# A minibinder against 4-hydroxy-4-methyl-2-oxoglutarate aldolase

The starting design is a 66-residue minibinder that lays the first of its two helices against 4-hydroxy-4-methyl-2-oxoglutarate aldolase from Gammaproteobacteria. All structures and binding effects described here are computed rather than measured.

Target sequence: MNTPDISDHYPNLPYLNGFISYGQIHRLAGELQTVYCPDDNSKVKSLLQSNGTGKVLFIDGQASNKVALLGDILATKAIKNNWLGIIVNGCVRDVEILRELPLCIFALGACPKKSSKKDRGEVGIPLKIQGININNGYWAYGDLNGILISKNELSF

Starting binder sequence: FRLGFTLEGLRIEISLSQLQWRTKQVLEAKGSKEFEEEMEKVLSEGADLLKKYEAWYAKMEAKANQ

Predicted structure:
Amino acid sequence: MNTPDISDHYPNLPYLNGFISYGQIHRLAGELQTVYCPDDNSKVKSLLQSNGTGKVLFIDGQASNKVALLGDILATKAIKNNWLGIIVNGCVRDVEILRELPLCIFALGACPKKSSKKDRGEVGIPLKIQGININNGYWAYGDLNGILISKNELSF
Amino acid sequence: FRLGFTLEGLRIEISLSQLQWRTKQVLEAKGSKEFEEEMEKVLSEGADLLKKYEAWYAKMEAKANQ
């Protein structure tokens, strides 16, 4: 079942658009771990080194195009720790490598510049993305059509 | 039954693809101490994933028989 089918069944679900798929896998479905990242991916690194079973990481980079918050090294760690996917409200890099990785990666664009490593950011805080409130523990369902957000796991 | 037809099945399908990729990485490191430790981890996670697949398949079969 793709996101248009889900949206037809749950027509009031909020959604995000404008994200581009960078990974080899184009679909994700999982419980959100949120992280706030002000041009600094230190907290992303910490999270992706932990167990991600059943989870999707939502990285709020405030739609910044100044740095990349995710590259090939961190994406590889995500796979090794069983993360289902990563959503970046911001930019990624190493896109030639990312597209060969078995991970769903959504982002707004690509940027060659790495982020700061000054341990800035906050894990698990509520986010507001494109006018949508996104809390830690919400659920995301995404594909090439867009990303649906739900407070609870959807069932069929 | 195709895994991608249900949302639970999709998550299993993603995990299978990732495990296959990890297995390939471990096999390319064959002959090291890290190989033995990583192979045991991959085999253990594969056993757990097989149990999840079997449970999912049983749910799908029960629904089809209603």
């Amino acid at each position: 079942m793709n996101t248009p089918d889900i949206s037809d069944h749950y027509p009031n679900l909020p959604y995000l658009n404008g994200f581009i798929s960078y990974g080899q896998i184009h679909r994700l479905a999982g419980e959100l771990q949120t992280v706030y990242c002000p041009d600094d991916n230190s907290k992303v690194k910490s999270l992706l080194q932990s167990n991600g079973t059943g989870k999707v990481l939502f990285i709020d980079g405030q739609a910044s195009n100044k740095v990349a918050l995710l590259g090939d090294i961190l994406a590889t760690k995500a796979i090794k720790n069983n993360w289902l996917g990563i959503i970046v409200n911001g930019c990624v890099r190493d896109v030639e490598i990312l597209r060969e990785l078995p991970l769903c990666i959504f982002a707004l664009g690509a940027c060659p510049k790495k982020s700061s490593k000054k341990d800035r950011g906050e894990v698990g805080i509520p986010l507001k993305i494109q006018g949508i409130n996104i809390n830690n523990g919400y659920w995301a369902y995404g594909d090439l059509n867009g990303i649906l957000i739900s407070k609870n796991e959807l069932s069929f | 039954f195709r895994l991608g037809f249900t949302l639970e099945g999709l998550r299993i399908e993603i995990s299978l693809s990732q495990l296959q990729w990890r297995t390939k990485q471990v096999l390319e490191a064959k002959g090291s101490k890290e190989f033995e430790e990583e192979m045991e981890k991959v085999l253990s996670e594969g056993a757990d994933l097989l149990k999840k697949y079997e449970a999912w398949y049983a749910k799908m079969e029960a629904k089809a028989n209603q």

The binder's N-terminal loop hydrogen-bonds to target Met1 and Arg27. Along helix 1, binder Leu7, Leu10, Arg11 and Ile14 cover a surface that includes target Tyr141, Phe156, Arg27 and Leu84, with Arg11 forming a salt bridge to target Glu153. Further on, binder Gln18, Trp21 and Arg22 gather around target Ile79, and Glu45 reaches from helix 2 to target Asn82.

Each variant is made from, and compared with, the best design so far, called the template.

## The N-terminal loop and early helix 1

F5E may make the binder bind more strongly than the starting design, according to the prediction. Both Phe5 and Glu5 hydrogen-bond to target Met1, backbone to backbone, so the contacts do not explain the gain. A polar side chain may simply suit this loop better. The variant becomes the template.

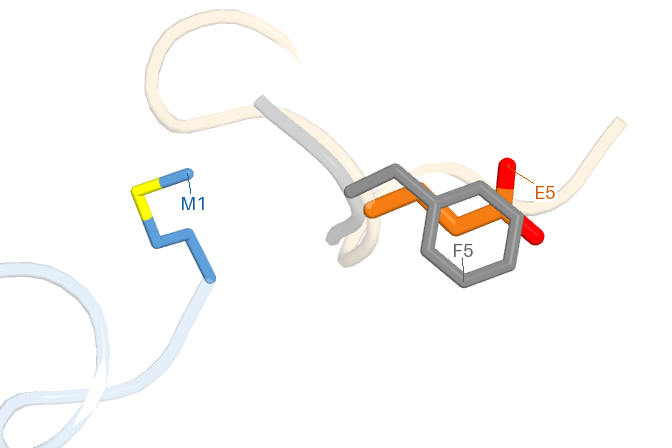
F5E beside target Met1, with the old side chain in gray, the new one in orange and the target in blue. Only one of the repeated predictions is pictured each time, with dashes for its possible hydrogen bonds; a bond that most other predictions lack is treated as absent in the text.

If L7P/I14T is made, predicted binding is better. Pro7 keeps leucine's contacts with target Tyr141 and Phe156, and Thr14 keeps isoleucine's with target Ile25 and Leu84. Elsewhere, binder Leu10 gains contact with target Leu28, while binder Arg11 and Lys63 gain hydrogen bonds to the backbones of target Ala29 and Phe156, respectively. Smaller side chains may let the helix settle differently, but neither substitution can be credited alone. Both are carried forward.

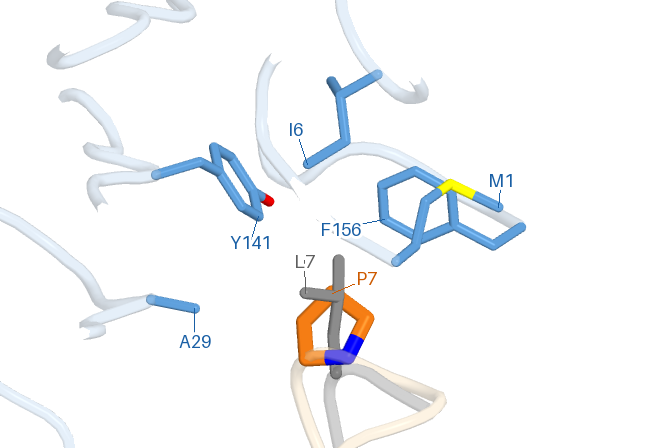
L7P among target Met1, Ile6, Ala29, Tyr141 and Phe156.

## Around target Lys80 and Asn82

The computed effect of E45D is favorable for binding. In the current template, binder Glu45 only grazes target Asn82, whereas Asp45 hydrogen-bonds to it. The shorter side chain keeps the charge and perhaps holds its carboxylate in place more easily. Asp45 joins the template.

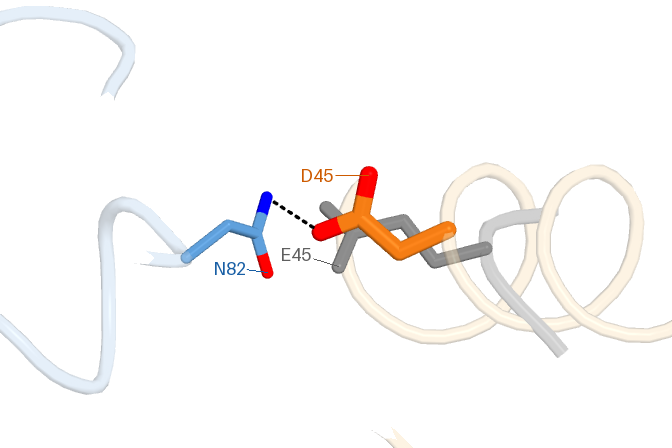
E45D next to target Asn82.

The K41Q variant's engagement with the target is expected to remain steady. Lys41, on binder helix 2, donates a hydrogen bond to the backbone of target Lys80, while Gln41 finds no lasting partner. That bond appears to contribute little. The template keeps Lys41.

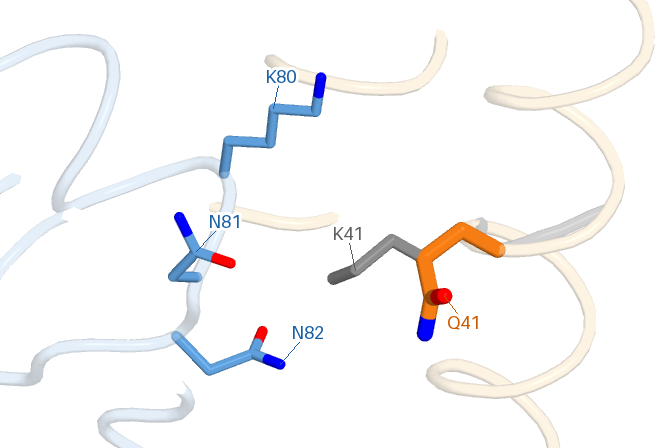
K41Q with target Lys80, Asn81 and Asn82.

R22Q is predicted to make the binder less potent than the template. Arg22, on helix 1, lies against target Ile79 and Lys80 and hydrogen-bonds to Asn82. Gln22 still touches Ile79 and bonds to its backbone, but gives up Lys80 and Asn82. Arginine's reach probably matters for spanning this patch, and Arg22 stays.

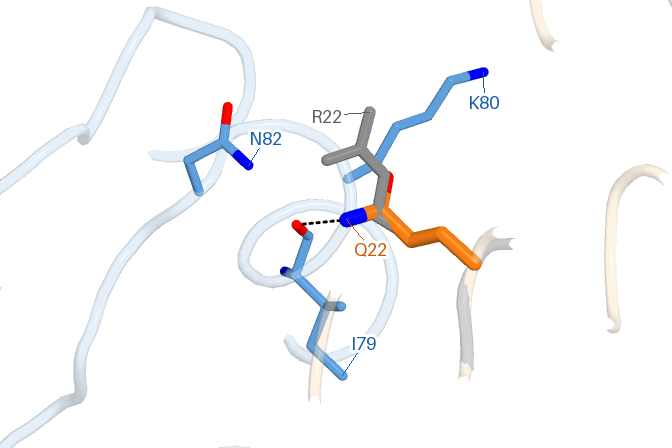
R22Q facing target Ile79, Lys80 and Asn82.

With K41Y, modelled binding is comparable to the template's. The lysine's hydrogen bond to the backbone of target Lys80 disappears, and the aromatic ring makes no stable contact in exchange. As with glutamine, this suggests the bond is dispensable. Tyrosine is not adopted.

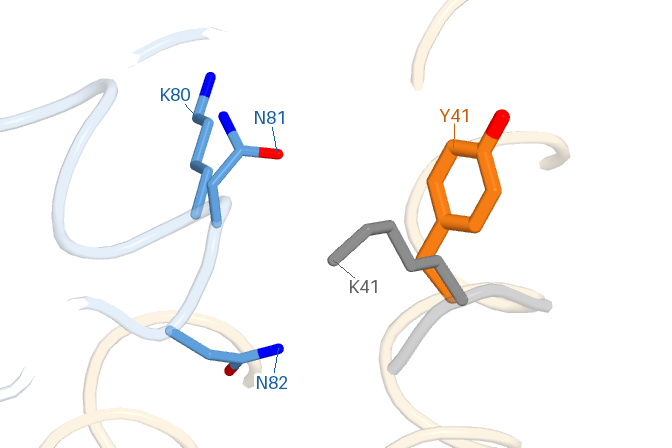
K41Y with target Lys80, Asn81 and Asn82.

## The C-terminal end of helix 2

For K63T, the predicted effect on binding is neutral. Binder Lys63 hydrogen-bonds to the backbone of target Phe156, a link the shorter threonine does not keep. A bond made by a flexible lysine near a chain end may be worth little in competition with water. The template is unchanged.

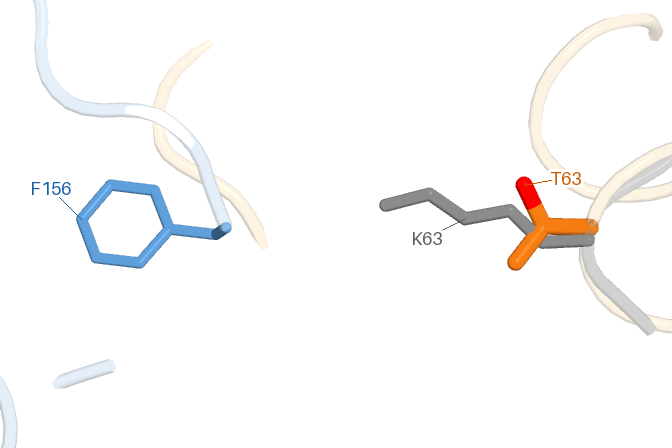
K63T near target Phe156.

The A58E variant's hold on the target is computed to stay about level. Neither alanine nor glutamate at this binder position makes sustained contact with the target, which fits the indifference to added size and charge. Ala58 remains.

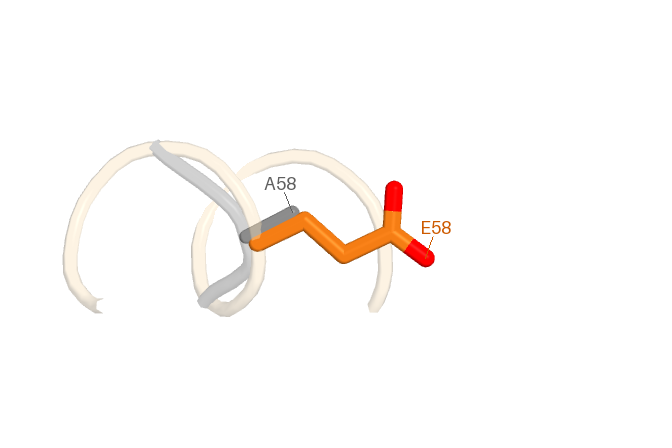
A58E, with no target residue close enough to draw.

## Helix 1 and the loop near target Met1, Arg27 and Leu84

L10W is expected to leave the binder about as potent as the template. Leu10 rests on target Arg27 and Leu28, and the larger indole also covers Asn2, Ile6 and Ala29. Binder Pro7 picks up target Met1, binder Arg11 meets target Trp139, and binder Glu13 forms a salt bridge with target Arg27.

However, the hydrogen bonds from binder Gly4, Glu5 and Arg11 to target Arg27, Met1 and Ala29, respectively, are lost. The extra packing and the missing bonds plausibly cancel, so a broader footprint need not be an improvement. Leu10 is retained.

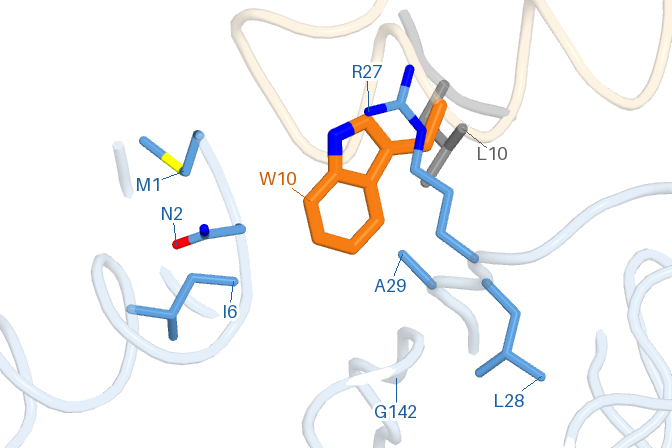
L10W among target Met1, Asn2, Ile6, Arg27, Leu28 and Ala29.

If E13Q/S15M is introduced, binding is predicted to be similar. Binder position 13 has no persistent target contact as either acid or amide. Met15 lies against target Leu84, which Ser15 only brushes, but the pair shows no net benefit despite this hydrophobic contact. Neither substitution is kept.

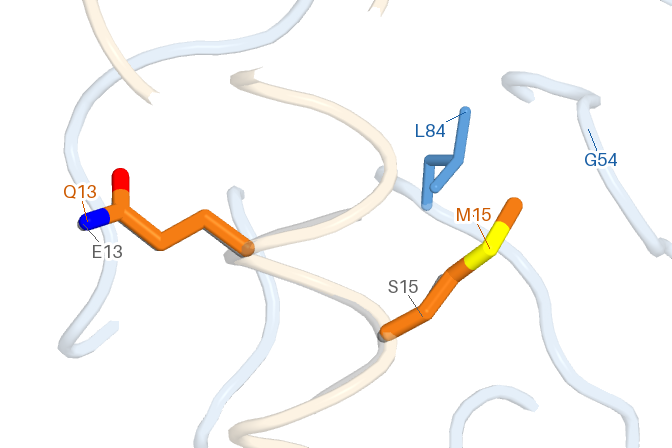
E13Q/S15M with target Gly54 and Leu84.

The modelled effect of E5D is neutral for binding. Binder Asp5 preserves both the negative charge of Glu5 and its main-chain hydrogen bond with target Met1. Side-chain length plausibly matters little to a bond between backbones. Glu5 stays.

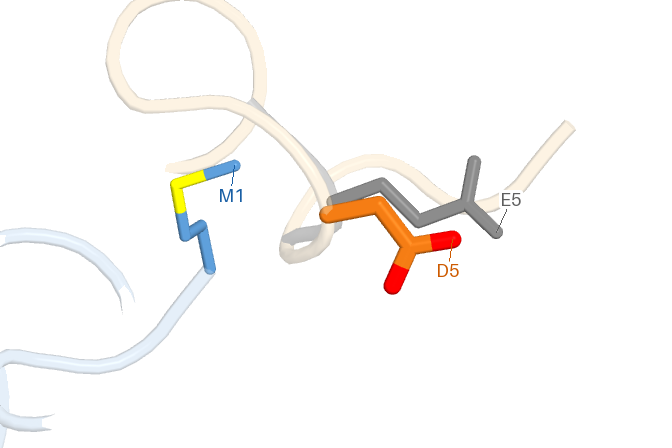
E5D beside target Met1.

## Late helix 1 and early helix 2

The R22E variant's engagement with the target is predicted to fade. Glu22 only skims target Ile79, Lys80 and Asn82, where arginine supplies packing and a hydrogen bond. Binder Trp21 also loses target Thr76, and binder Asp45 loses its bond to target Asn82. Since neutral glutamine falls short too, the loss of arginine's length and guanidinium group is a likelier cause than negative charge alone. The template keeps Arg22.

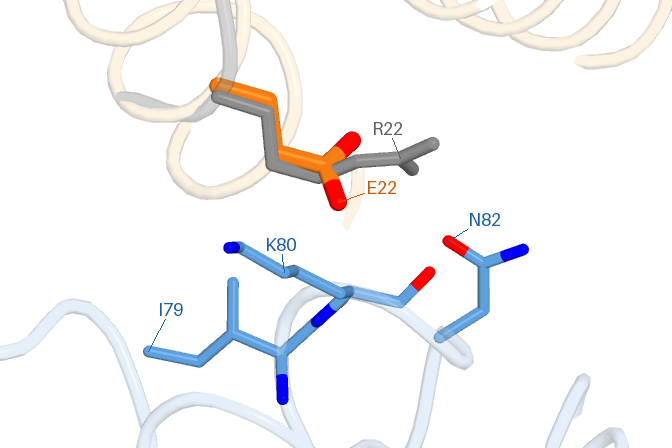
R22E facing target Ile79, Lys80 and Asn82.

F35N may render the binder more potent than the template, by prediction. Neither residue at this helix 2 position contacts the target steadily, so the interface offers no explanation. An indirect effect on the binder's own fold or surface is possible. Asn35 is carried forward.

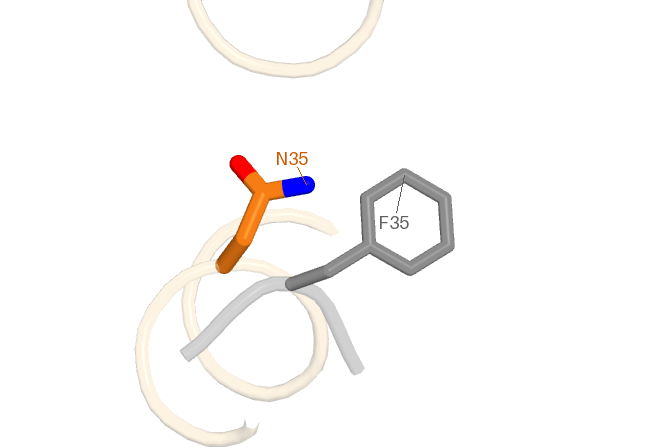
F35N, with no target residue close enough to draw.

If K24S is made, computed binding is much the same. Binder position 24, on helix 1, has no regular target partner as lysine or serine, so the long, charged side chain seems unnecessary for the interface. Lys24 remains.

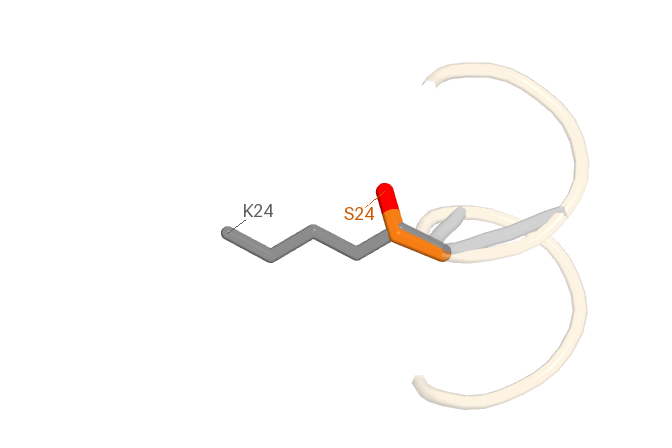
K24S, with no target residue near enough to show.

## Helix 1 against target Phe156, Ile25 and Pro102

The predicted effect of P7R is strongly unfavorable for binding. Binder Pro7 sits against the aromatic target residues Tyr141 and Phe156. Arg7 keeps Phe156, forms a salt bridge with target Glu153 and bonds to the backbone of target Leu154, but leaves Tyr141. The bonds from binder Glu5 to target Met1 and from binder Lys63 to target Phe156 also vanish. This site probably prefers a compact nonpolar residue, whose fit the new polar contacts cannot replace. Pro7 stays.

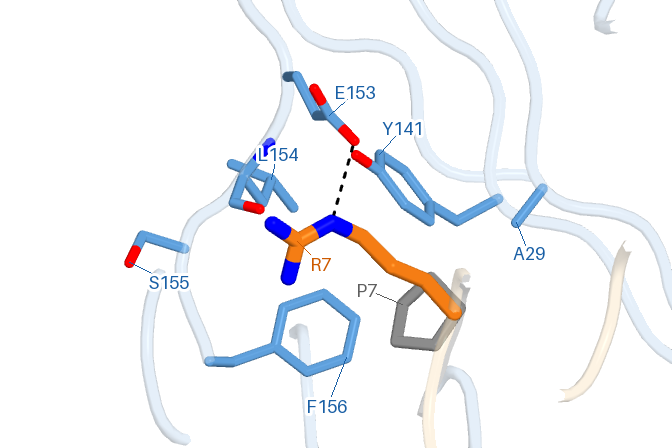
P7R among target Ala29, Tyr141, Glu153, Leu154 and Phe156.

The S17Y variant's modelled engagement holds steady. Binder Ser17 makes only glancing contact with target Ile25 and Pro102, while Tyr17 leans on Ile25. There seems to be room for a ring here but little reward for it, and the template is unchanged.

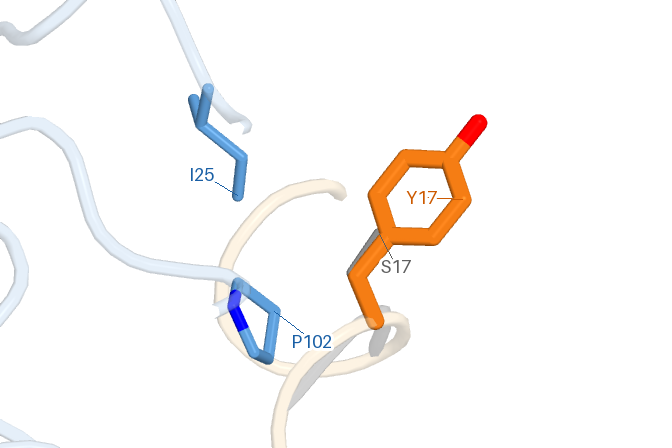
S17Y near target Ile25 and Pro102.

W21I is predicted to make the binder far less potent than the template. Binder Trp21 spreads across target Thr76, Ile79, Leu101 and Pro102. With isoleucine, the binder cannot be placed reliably on the target, so the new contacts are unknown. A smaller, branched side chain presumably cannot cover this largely hydrophobic patch as the flat indole does. Trp21 is retained.

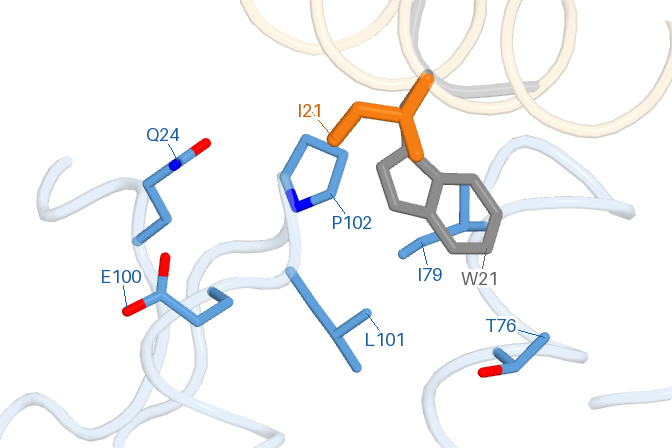
W21I laid onto the template's pose, with target Thr76, Ile79, Leu101 and Pro102.

## The whole interface

The best design of the series carries F5E/L7P/I14T/F35N/E45D. Its predicted binding is far better than the starting design's, and its interface is modelled with confidence.

Final binder sequence: FRLGETPEGLRIETSLSQLQWRTKQVLEAKGSKENEEEMEKVLSDGADLLKKYEAWYAKMEAKANQ

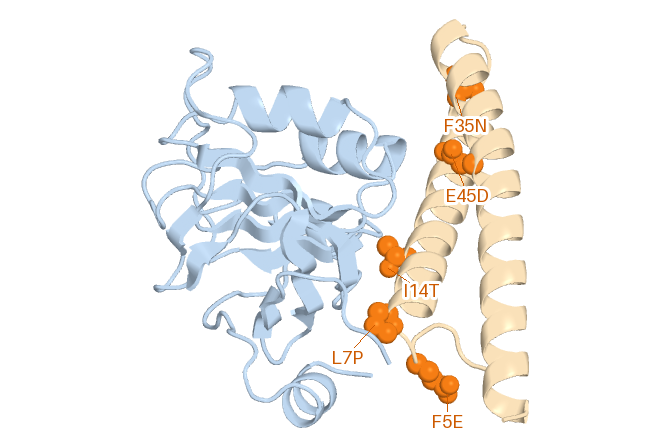
The final complex, with the target in pale blue, the binder in pale orange and the side chains that differ from the start as orange spheres.

The predictions favor an interface carried by binder helix 1: compact, nonpolar Pro7 against target Tyr141 and Phe156, broad, aromatic Trp21 over target Ile79 and Pro102, and long, hydrogen-bonding Arg22 reaching target Asn82. Binder Arg11 pairs with target Glu153, and binder Gln18 bonds to the backbones of target Trp83 and Pro102, though no variant tests either position.

They also favor a short acid at binder position 45 and, for unclear reasons, polar residues over phenylalanine at 5 and 35. Thr14 is supported only in combination with Pro7. The hydrogen bonds of binder Lys41 and Lys63 appear optional, and the variants with extra bulk at 10, 15 or 17 bring no predicted gain. The changes to avoid are a long, charged residue at 7, a smaller aliphatic one at 21, and a shorter amide or acid at 22.